Researcher: The target is UPF0201 protein MmiEs2_15170 from Methanimicrococcus: MIHAKITFSAPVYATEDSEKVKAAVSNMVNYGRPKAEEVLPESVSGANHTHEENKTASDDKNPFISDAENIKETAIAVGDLDLLSSIHYLIRKEEIIDTANTALTDGIDETGCKTFVALNKQAALMKHLSFPADTEPLGSVYLEIKAETPDELLKIIDWLTPPTKEGVPVYELKFNEL

The starting minibinder is: MMTDKEIKKELRKEFLKIGVKALEKYGKNPTKELKKAYREKALEYKDEVGSERAKELGEELFDRMAPFQKD

The two are predicted to dock like this:
């Protein structure tokens, strides 16, 4: 079994209802999951504290990072590979395998061991998986996948988003064989 | 002369301030009153992009921010 740390997080801005933002996070980790197995998102005071050096390396087009004073808390869920089961299902249900592969690949950092992807926060509240086209005004649900090696990260990405032909996966990797 | 992107960036800051004041005063964000206040704030940019475009930018931004409002 590949060892990976999975983090879903979303900012809660001063004007937002914390329970709605937590629900958006919950929908991305619990969709299709038995009630007894649901992972409850936590609230952490303050802005998103993902462990990366974040945006100073990205670009100055991301005003939300400089906007931390307006974020009252962060809704967060952390776990192992099993935390990805809902988005594995949703990527297929929404028929967005190729789009998701692009987003996951584009989010890979310089180490090759981590990928960072934004998921549309409003879509998540509505139980849909979508990738934002531009910077969202109240942030996104952010997904971080941290593997121990680049090859393991690529295998996780291949499990989530295998090659397709006419929208249909050419193969499916089994979760218990990661 | 401000671009649409620059106006949206400033409007977003102003909308957050308006929303915080509403929460302090009413304990919630009353949707109709908030939408009206946002529209009035957006129209302050009419000399930059015209009245119709200013309204469009404000409405687009409101629609993207509103789903998560408290109450």
């Amino acid at each position: 079994m590949i060892h990976a740390k999975i983090t879903f997080s979303a900012p809660v801005y001063a004007t937002e209802d914390s329970e709605k933002v937590k629900a958006a996070v919950s929908n991305m980790v619990n969709y299709g999951r038995p009630k007894a197995e649901e992972v409850l998102p936590e609230s952490v005071s303050g802005a998103n504290h993902t462990h990366e050096e974040n945006k100073t390396a990205s670009d100055d087009k991301n005003p939300f990072i400089s906007d931390a004073e307006n974020i009252k808390e962060t809704a967060i869920a952390v776990g192992d590979l099993d935390l990805l089961s809902s988005i594995h299902y949703l990527i297929r249900k929404e028929e967005i395998i190729d789009t998701a592969n692009t987003a996951l690949t584009d989010g890979i950092d310089e180490t090759g061991c981590k990928t960072f992807v934004a998921l549309n926060k409003q879509a998540a509240l509505m139980k849909h998986l979508s990738f934002p086209a531009d910077t969202e005004p109240l942030g996104s649900v952010y997904l971080e996948i941290k593997a121990e090696t680049p090859d393991e990260l690529l295998k996780i990405i291949d499990w989530l988003t295998p090659p397709t032909k006419e929208g249909v996966p050419v193969y499916e990797l089994k979760f218990n064989e990661l | 002369m401000m671009t649409d992107k620059e106006i949206k960036k400033e409007l977003r800051k102003e909308f957050l301030k308006i929303g915080v004041k509403a929460l302090e005063k009413y304990g919630k964000n009353p949707t109709k009153e908030l939408k009206k206040a946002y529209r009035e704030k957006a129209l302050e940019y009419k000399d930059e992009v015209g009245s119709e475009r200013a309204k469009e930018l404000g409405e687009e931004l409101f629609d993207r921010m509103a789903p998560f409002q408290k109450d």

Modeller: Every structure and outcome here is computed, with binding judged from predicted interfaces rather than measured.

Researcher: In which direction do the binder mutations alanine in place of Leu16, glutamate in place of Leu61 and aspartate in place of Lys70 push binding?

Modeller: Sharply downward, by prediction. Leu16 rests against target Tyr13, Thr15 and Asn70, Leu61 against target Pro137, and Lys70 against target Asp17. The variant has no reliable pose, perhaps because it sheds nonpolar surface and brings an acid near Asp17. The starting design remains our template.

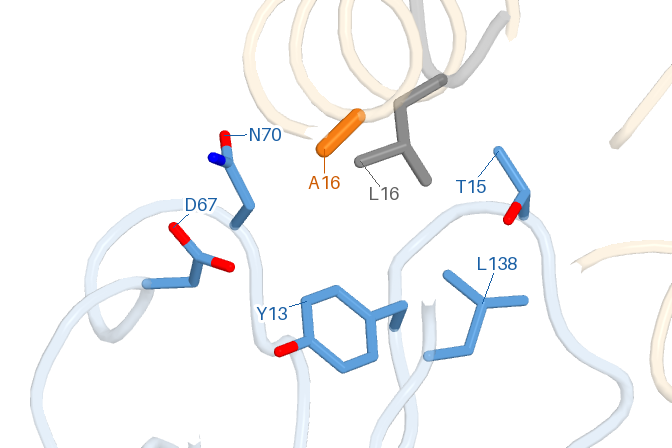
Alanine in place of Leu16 near target Tyr13, Thr15 and Asn70, with the old side chain gray, the new one orange and target residues blue. In every panel, a dashed line is a polar contact in that particular model; the text follows the consensus of the predictions, so the two can differ.

Researcher: Does binding get worse or better with lysine in place of Arg64 and isoleucine in place of Lys70?

Modeller: Better, the predictions say. In the tail, Ile70 extends contact from target Asp17 to Thr15 and Glu16, which may outweigh losses elsewhere. Lys64 stays against target Pro137 but lacks arginine's salt bridge to Asp134, and binder Pro67 loses its backbone hydrogen bond to target Lys20. Both mutations enter the template.

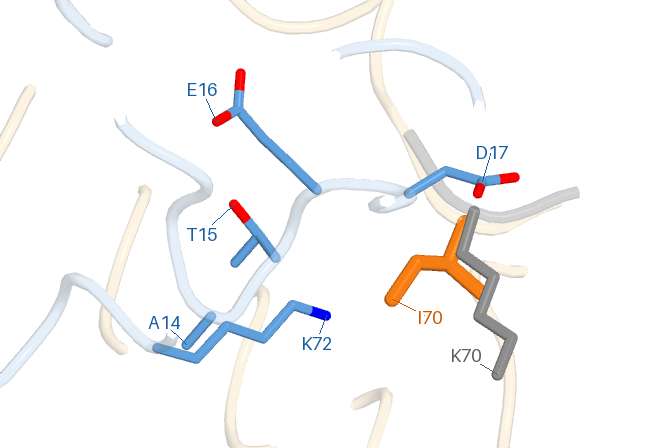
Isoleucine in place of Lys70, with target Thr15, Glu16 and Asp17.

Researcher: True or false: with asparagine in place of Val20, leucine in place of Ala22 and tryptophan in place of Gln69, binding falls below the template's.

Modeller: True, predicted binding is far weaker. Position 20 only grazes the target, position 22 has no consistent contact, and Trp69 keeps the backbone hydrogen bond to target Lys20. These contacts don't explain the drop.

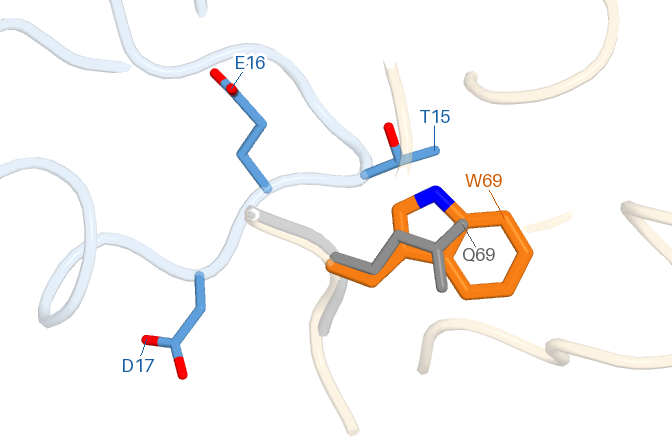
Tryptophan in place of Gln69, with target Thr15, Glu16 and Asp17.

Researcher: Would ordering leucine in place of Asn29, leucine in place of Phe68 and tryptophan in place of Gln69 give me a better binder?

Modeller: Yes, a better predicted binder. Loop residue Leu29 meets target Thr15, where asparagine had no lasting contact in the template. Leu68 gives up target Glu16 and Ala24 but still nestles among Lys20, Val21, Lys121, Gln122 and Leu125, a site suited to a nonpolar side chain. Trp69 keeps its backbone bond, and binder Lys64 gains a salt bridge to target Glu136. All three carry forward, sharing the credit.

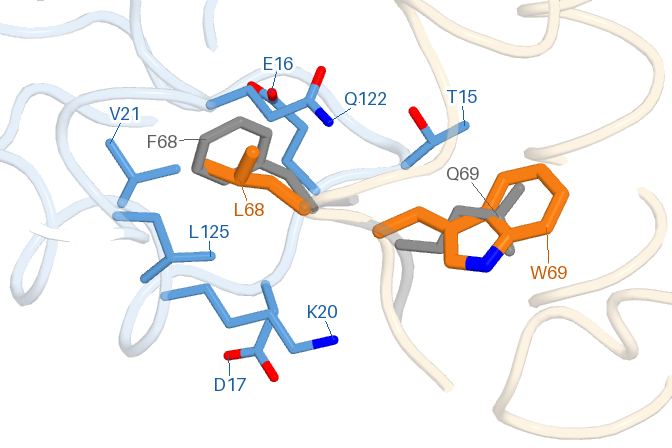
Leucine in place of Phe68 and tryptophan in place of Gln69, with target Asp17, Lys20, Val21 and Leu125.

Researcher: Should I prioritize asparagine in place of Leu16, asparagine in place of Ile70 and tryptophan in place of Asp71?

Modeller: No, predicted binding falls steeply. Position 16 now only brushes the target with either residue. Asn70 keeps a backbone hydrogen bond to target Thr15 but loses the packing on Thr15 and Glu16. Trp71 forfeits aspartate's salt bridge to target Lys20, and binder Lys64 loses its own. Both packing and charge pairing may matter.

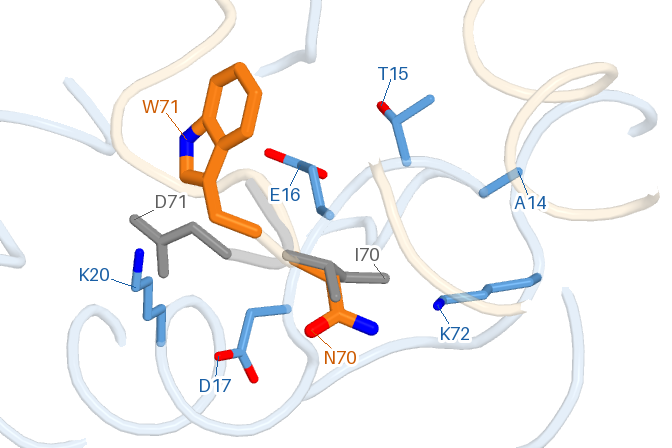
Asparagine in place of Ile70 and tryptophan in place of Asp71, with target Thr15, Glu16 and Lys20.

Researcher: Which way do tyrosine in place of Arg12 and glycine in place of Leu68 push binding?

Modeller: Far downward, with no dependable pose predicted. Arg12, in the first helix, forms a salt bridge with target Asp67 and a hydrogen bond to the Pro137 backbone. Tyrosine lacks that charge, and glycine has no side chain to fill leucine's site. Either could be responsible.

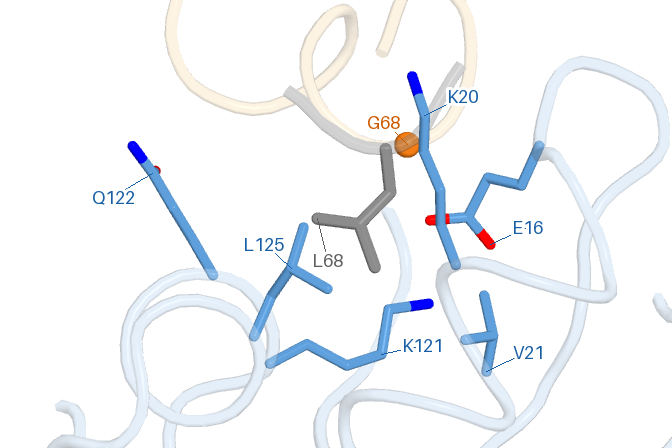
Glycine in place of Leu68, laid onto the template's pose, with target Lys20, Val21 and Leu125.

Researcher: Is binding worse or better with glycine in place of Leu29 and methionine in place of Trp69?

Modeller: Worse, by prediction. Gly29 loses the contact with target Thr15, while Met69 preserves the backbone bond to target Lys20. The binder's Lys64 salt bridge also goes, and its Asp71 comes near the like-charged target Asp17. Any of these losses or repulsions could contribute.

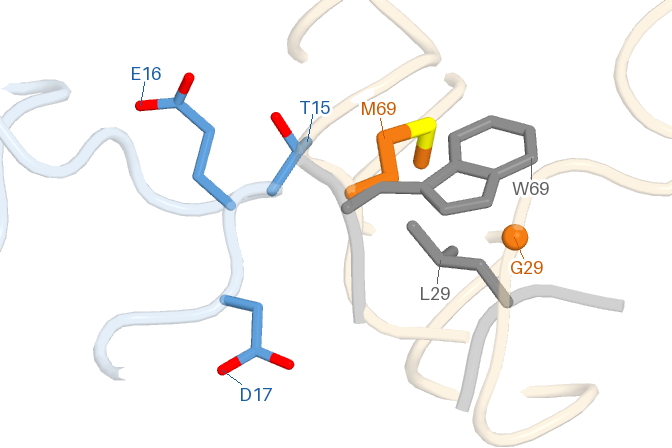
Methionine in place of Trp69 and glycine in place of Leu29, with target Thr15, Glu16 and Asp17.

Researcher: True or false: phenylalanine in place of Leu16, glutamate in place of Asp63 and proline in place of Leu68 weaken binding.

Modeller: True, predicted binding drops heavily and no convincing pose emerges. Leu16 and Asp63 only skim the target, but Leu68 hydrogen-bonds backbone to backbone with target Asp17. Proline has no amide hydrogen and restricts the backbone, so it is a plausible culprit.

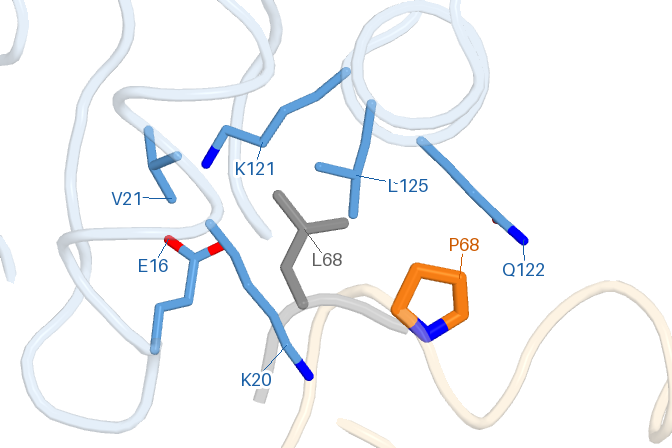
Proline in place of Leu68, with target Lys20, Val21 and Leu125.

Researcher: Would ordering glutamate in place of Arg12 and phenylalanine in place of Met65 get me a better binder?

Modeller: No, a much worse one in the predictions. Glu12 still touches target Pro137 but loses both the backbone bond there and the salt bridge to Asp67, whose charge it now shares. Phe65 keeps methionine's contacts with target Pro137 and Leu138, making the charge reversal the likelier cause.

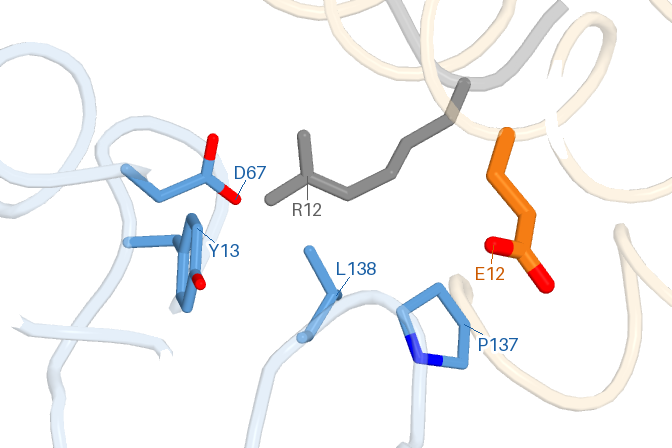
Glutamate in place of Arg12, with target Asp67 and Pro137.

Researcher: Should I prioritize tyrosine in place of Arg12 with phenylalanine in place of Leu29?

Modeller: No, expected binding falls a long way. Phe29 maintains contact with target Thr15, and Tyr12 with target Pro137, but arginine's salt bridge and hydrogen bond vanish. New contacts from binder Lys5 to target Lys61, Asn62 and Pro63 apparently cannot compensate.

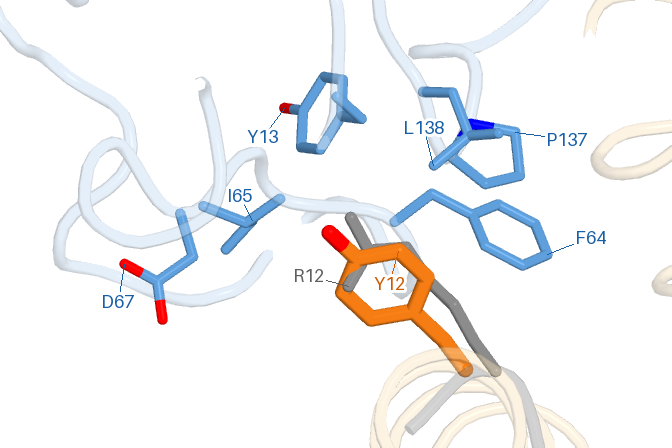
Tyrosine in place of Arg12, with target Phe64, Asp67 and Pro137.

Researcher: Where does tyrosine in place of Arg12 push binding when paired with lysine in place of Leu29?

Modeller: Steeply downward in the predictions, leaving no trustworthy pose. The charge that pairs with target Asp67 is gone again, and a charged side chain replaces the leucine against target Thr15. The repeated drops suggest Arg12 matters, though it never changes alone.

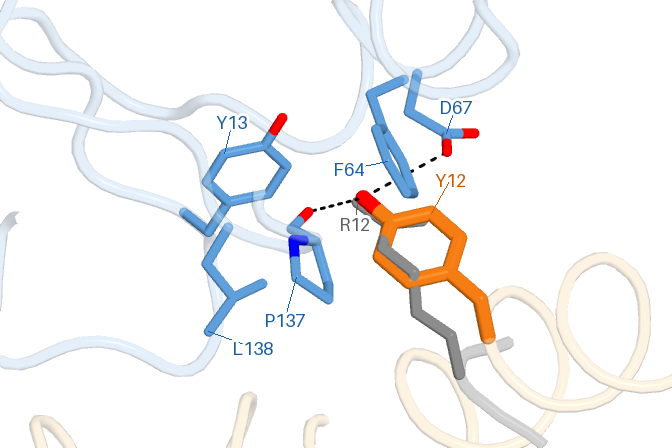
Tyrosine in place of Arg12, with target Tyr13, Asp67 and Pro137.

Researcher: Does binding get worse or better with histidine in place of Gly19, tyrosine in place of Leu29 and tryptophan in place of Leu68?

Modeller: Much worse, by prediction. His19 gains packing on target Thr15 while Tyr29 loses it. Trp68 adds target Glu16 and Leu138, but binder Trp69 loses its bond to target Lys20, and binder Ile70 its packing on target Asp17. The larger ring may displace the tail.

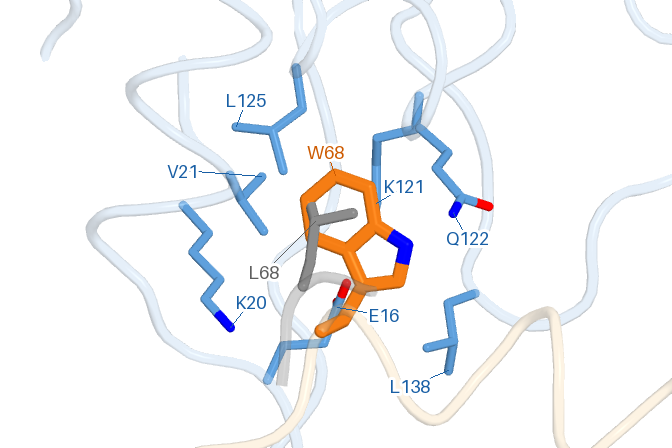
Tryptophan in place of Leu68, with target Glu16, Lys20 and Leu138.

Researcher: True or false: with isoleucine in place of Leu16 and methionine in place of Leu68, the binder no longer matches the template.

Modeller: True, it is predicted to bind less well. Ile16 sits more firmly against target Leu138. Met68 keeps the backbone bond and reaches target Glu16, but loses packing on Val21 and Gln122. Its unbranched chain may fill this site less snugly.

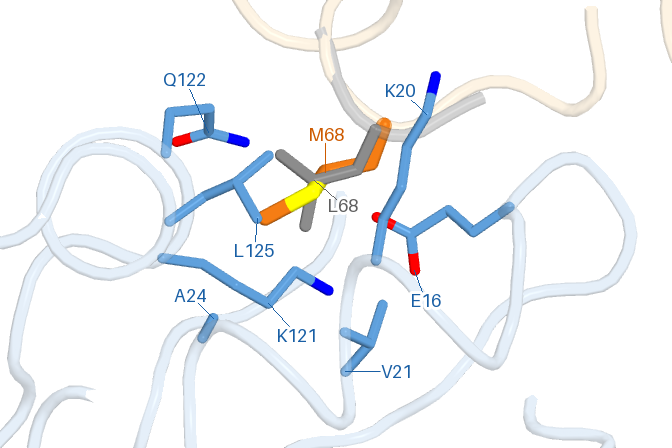
Methionine in place of Leu68, with target Glu16, Val21 and Gln122.

Researcher: Would ordering tyrosine in place of Leu29 and tyrosine in place of Leu61 give me a better binder?

Modeller: No, a far worse predicted binder. The tyrosines retain the leucines' contacts with target Thr15 and Pro137. Binder Lys64 loses its salt bridge and binder Asp71 approaches target Asp17, but a milder drop showed those changes too, so the contacts explain little.

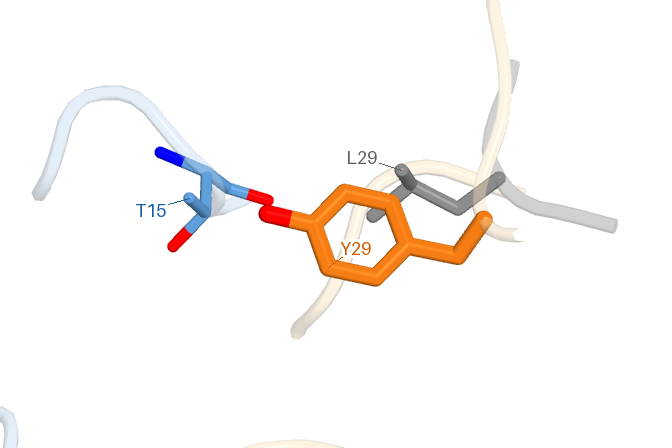
Tyrosine in place of Leu29, with target Thr15.

Researcher: Should I prioritize glutamine in place of Gly19, leucine in place of Pro67 and tyrosine in place of Leu68?

Modeller: No, predicted binding plunges and the pose is uncertain. Gly19 lies close to target Thr15, and Pro67 rests on target Gln122. Losing proline may loosen the tail. Phenylalanine was accommodated at 68, so tyrosine's hydroxyl is more suspect than its ring.

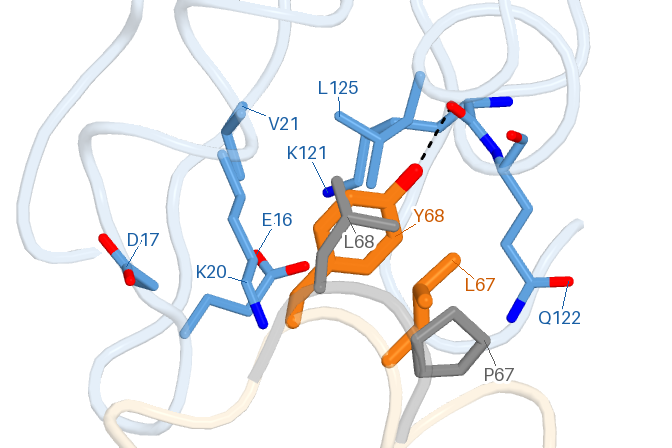
Tyrosine in place of Leu68 and leucine in place of Pro67, with target Val21, Gln122 and Leu125.

Researcher: In which direction do glutamate in place of Leu23, valine in place of Leu61 and leucine in place of Lys64 push binding?

Modeller: Strongly downward, by prediction. Position 23 remains marginal to the interface. In the third helix, the shorter Val61 loses steady contact with target Pro137, while Leu64 touches that proline but cannot pair with Glu136. Both losses plausibly weaken this patch.

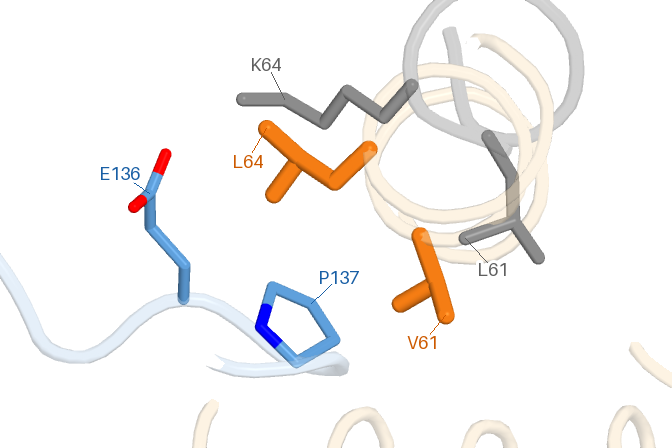
Leucine in place of Lys64 and valine in place of Leu61, with target Glu136 and Pro137.

Researcher: Which design is best overall?

Modeller: The round four template, carrying Leu29, Lys64, Leu68, Trp69 and Ile70. It has a confidently modelled interface and far better predicted binding than the start: MMTDKEIKKELRKEFLKIGVKALEKYGKLPTKELKKAYREKALEYKDEVGSERAKELGEELFDKMAPLWID

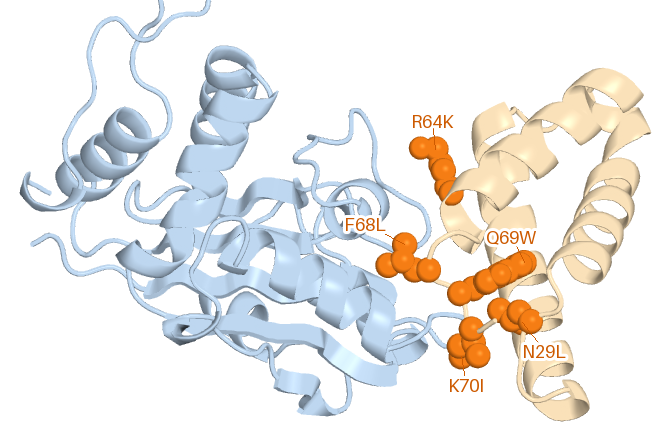
The final complex, with the target pale blue, the binder pale orange and side chains differing from the start as orange spheres.

Researcher: What does this target want from a binder?

Modeller: The predictions favor arginine at binder position 12, engaging target Asp67 and the Pro137 backbone. They favor nonpolar Leu61 and Met65 around that proline, with Lys64 facing target Glu136. In the tail, they favor Pro67 against target Gln122, Leu68 in the site around target Val21 and Leu125, and backbone hydrogen bonds from positions 68 to 70 to target Asp17, Lys20 and Thr15. Nonpolar Ile70 and Leu29 cover target Thr15, and Asp71 pairs with target Lys20.

The mutations always come in groups, so individual preferences are inferences. Still, the predictions argue against replacing Arg12, shortening Leu61, stripping the packing or charge from positions 70 and 71, or putting glycine, proline, methionine, tyrosine or tryptophan at 68.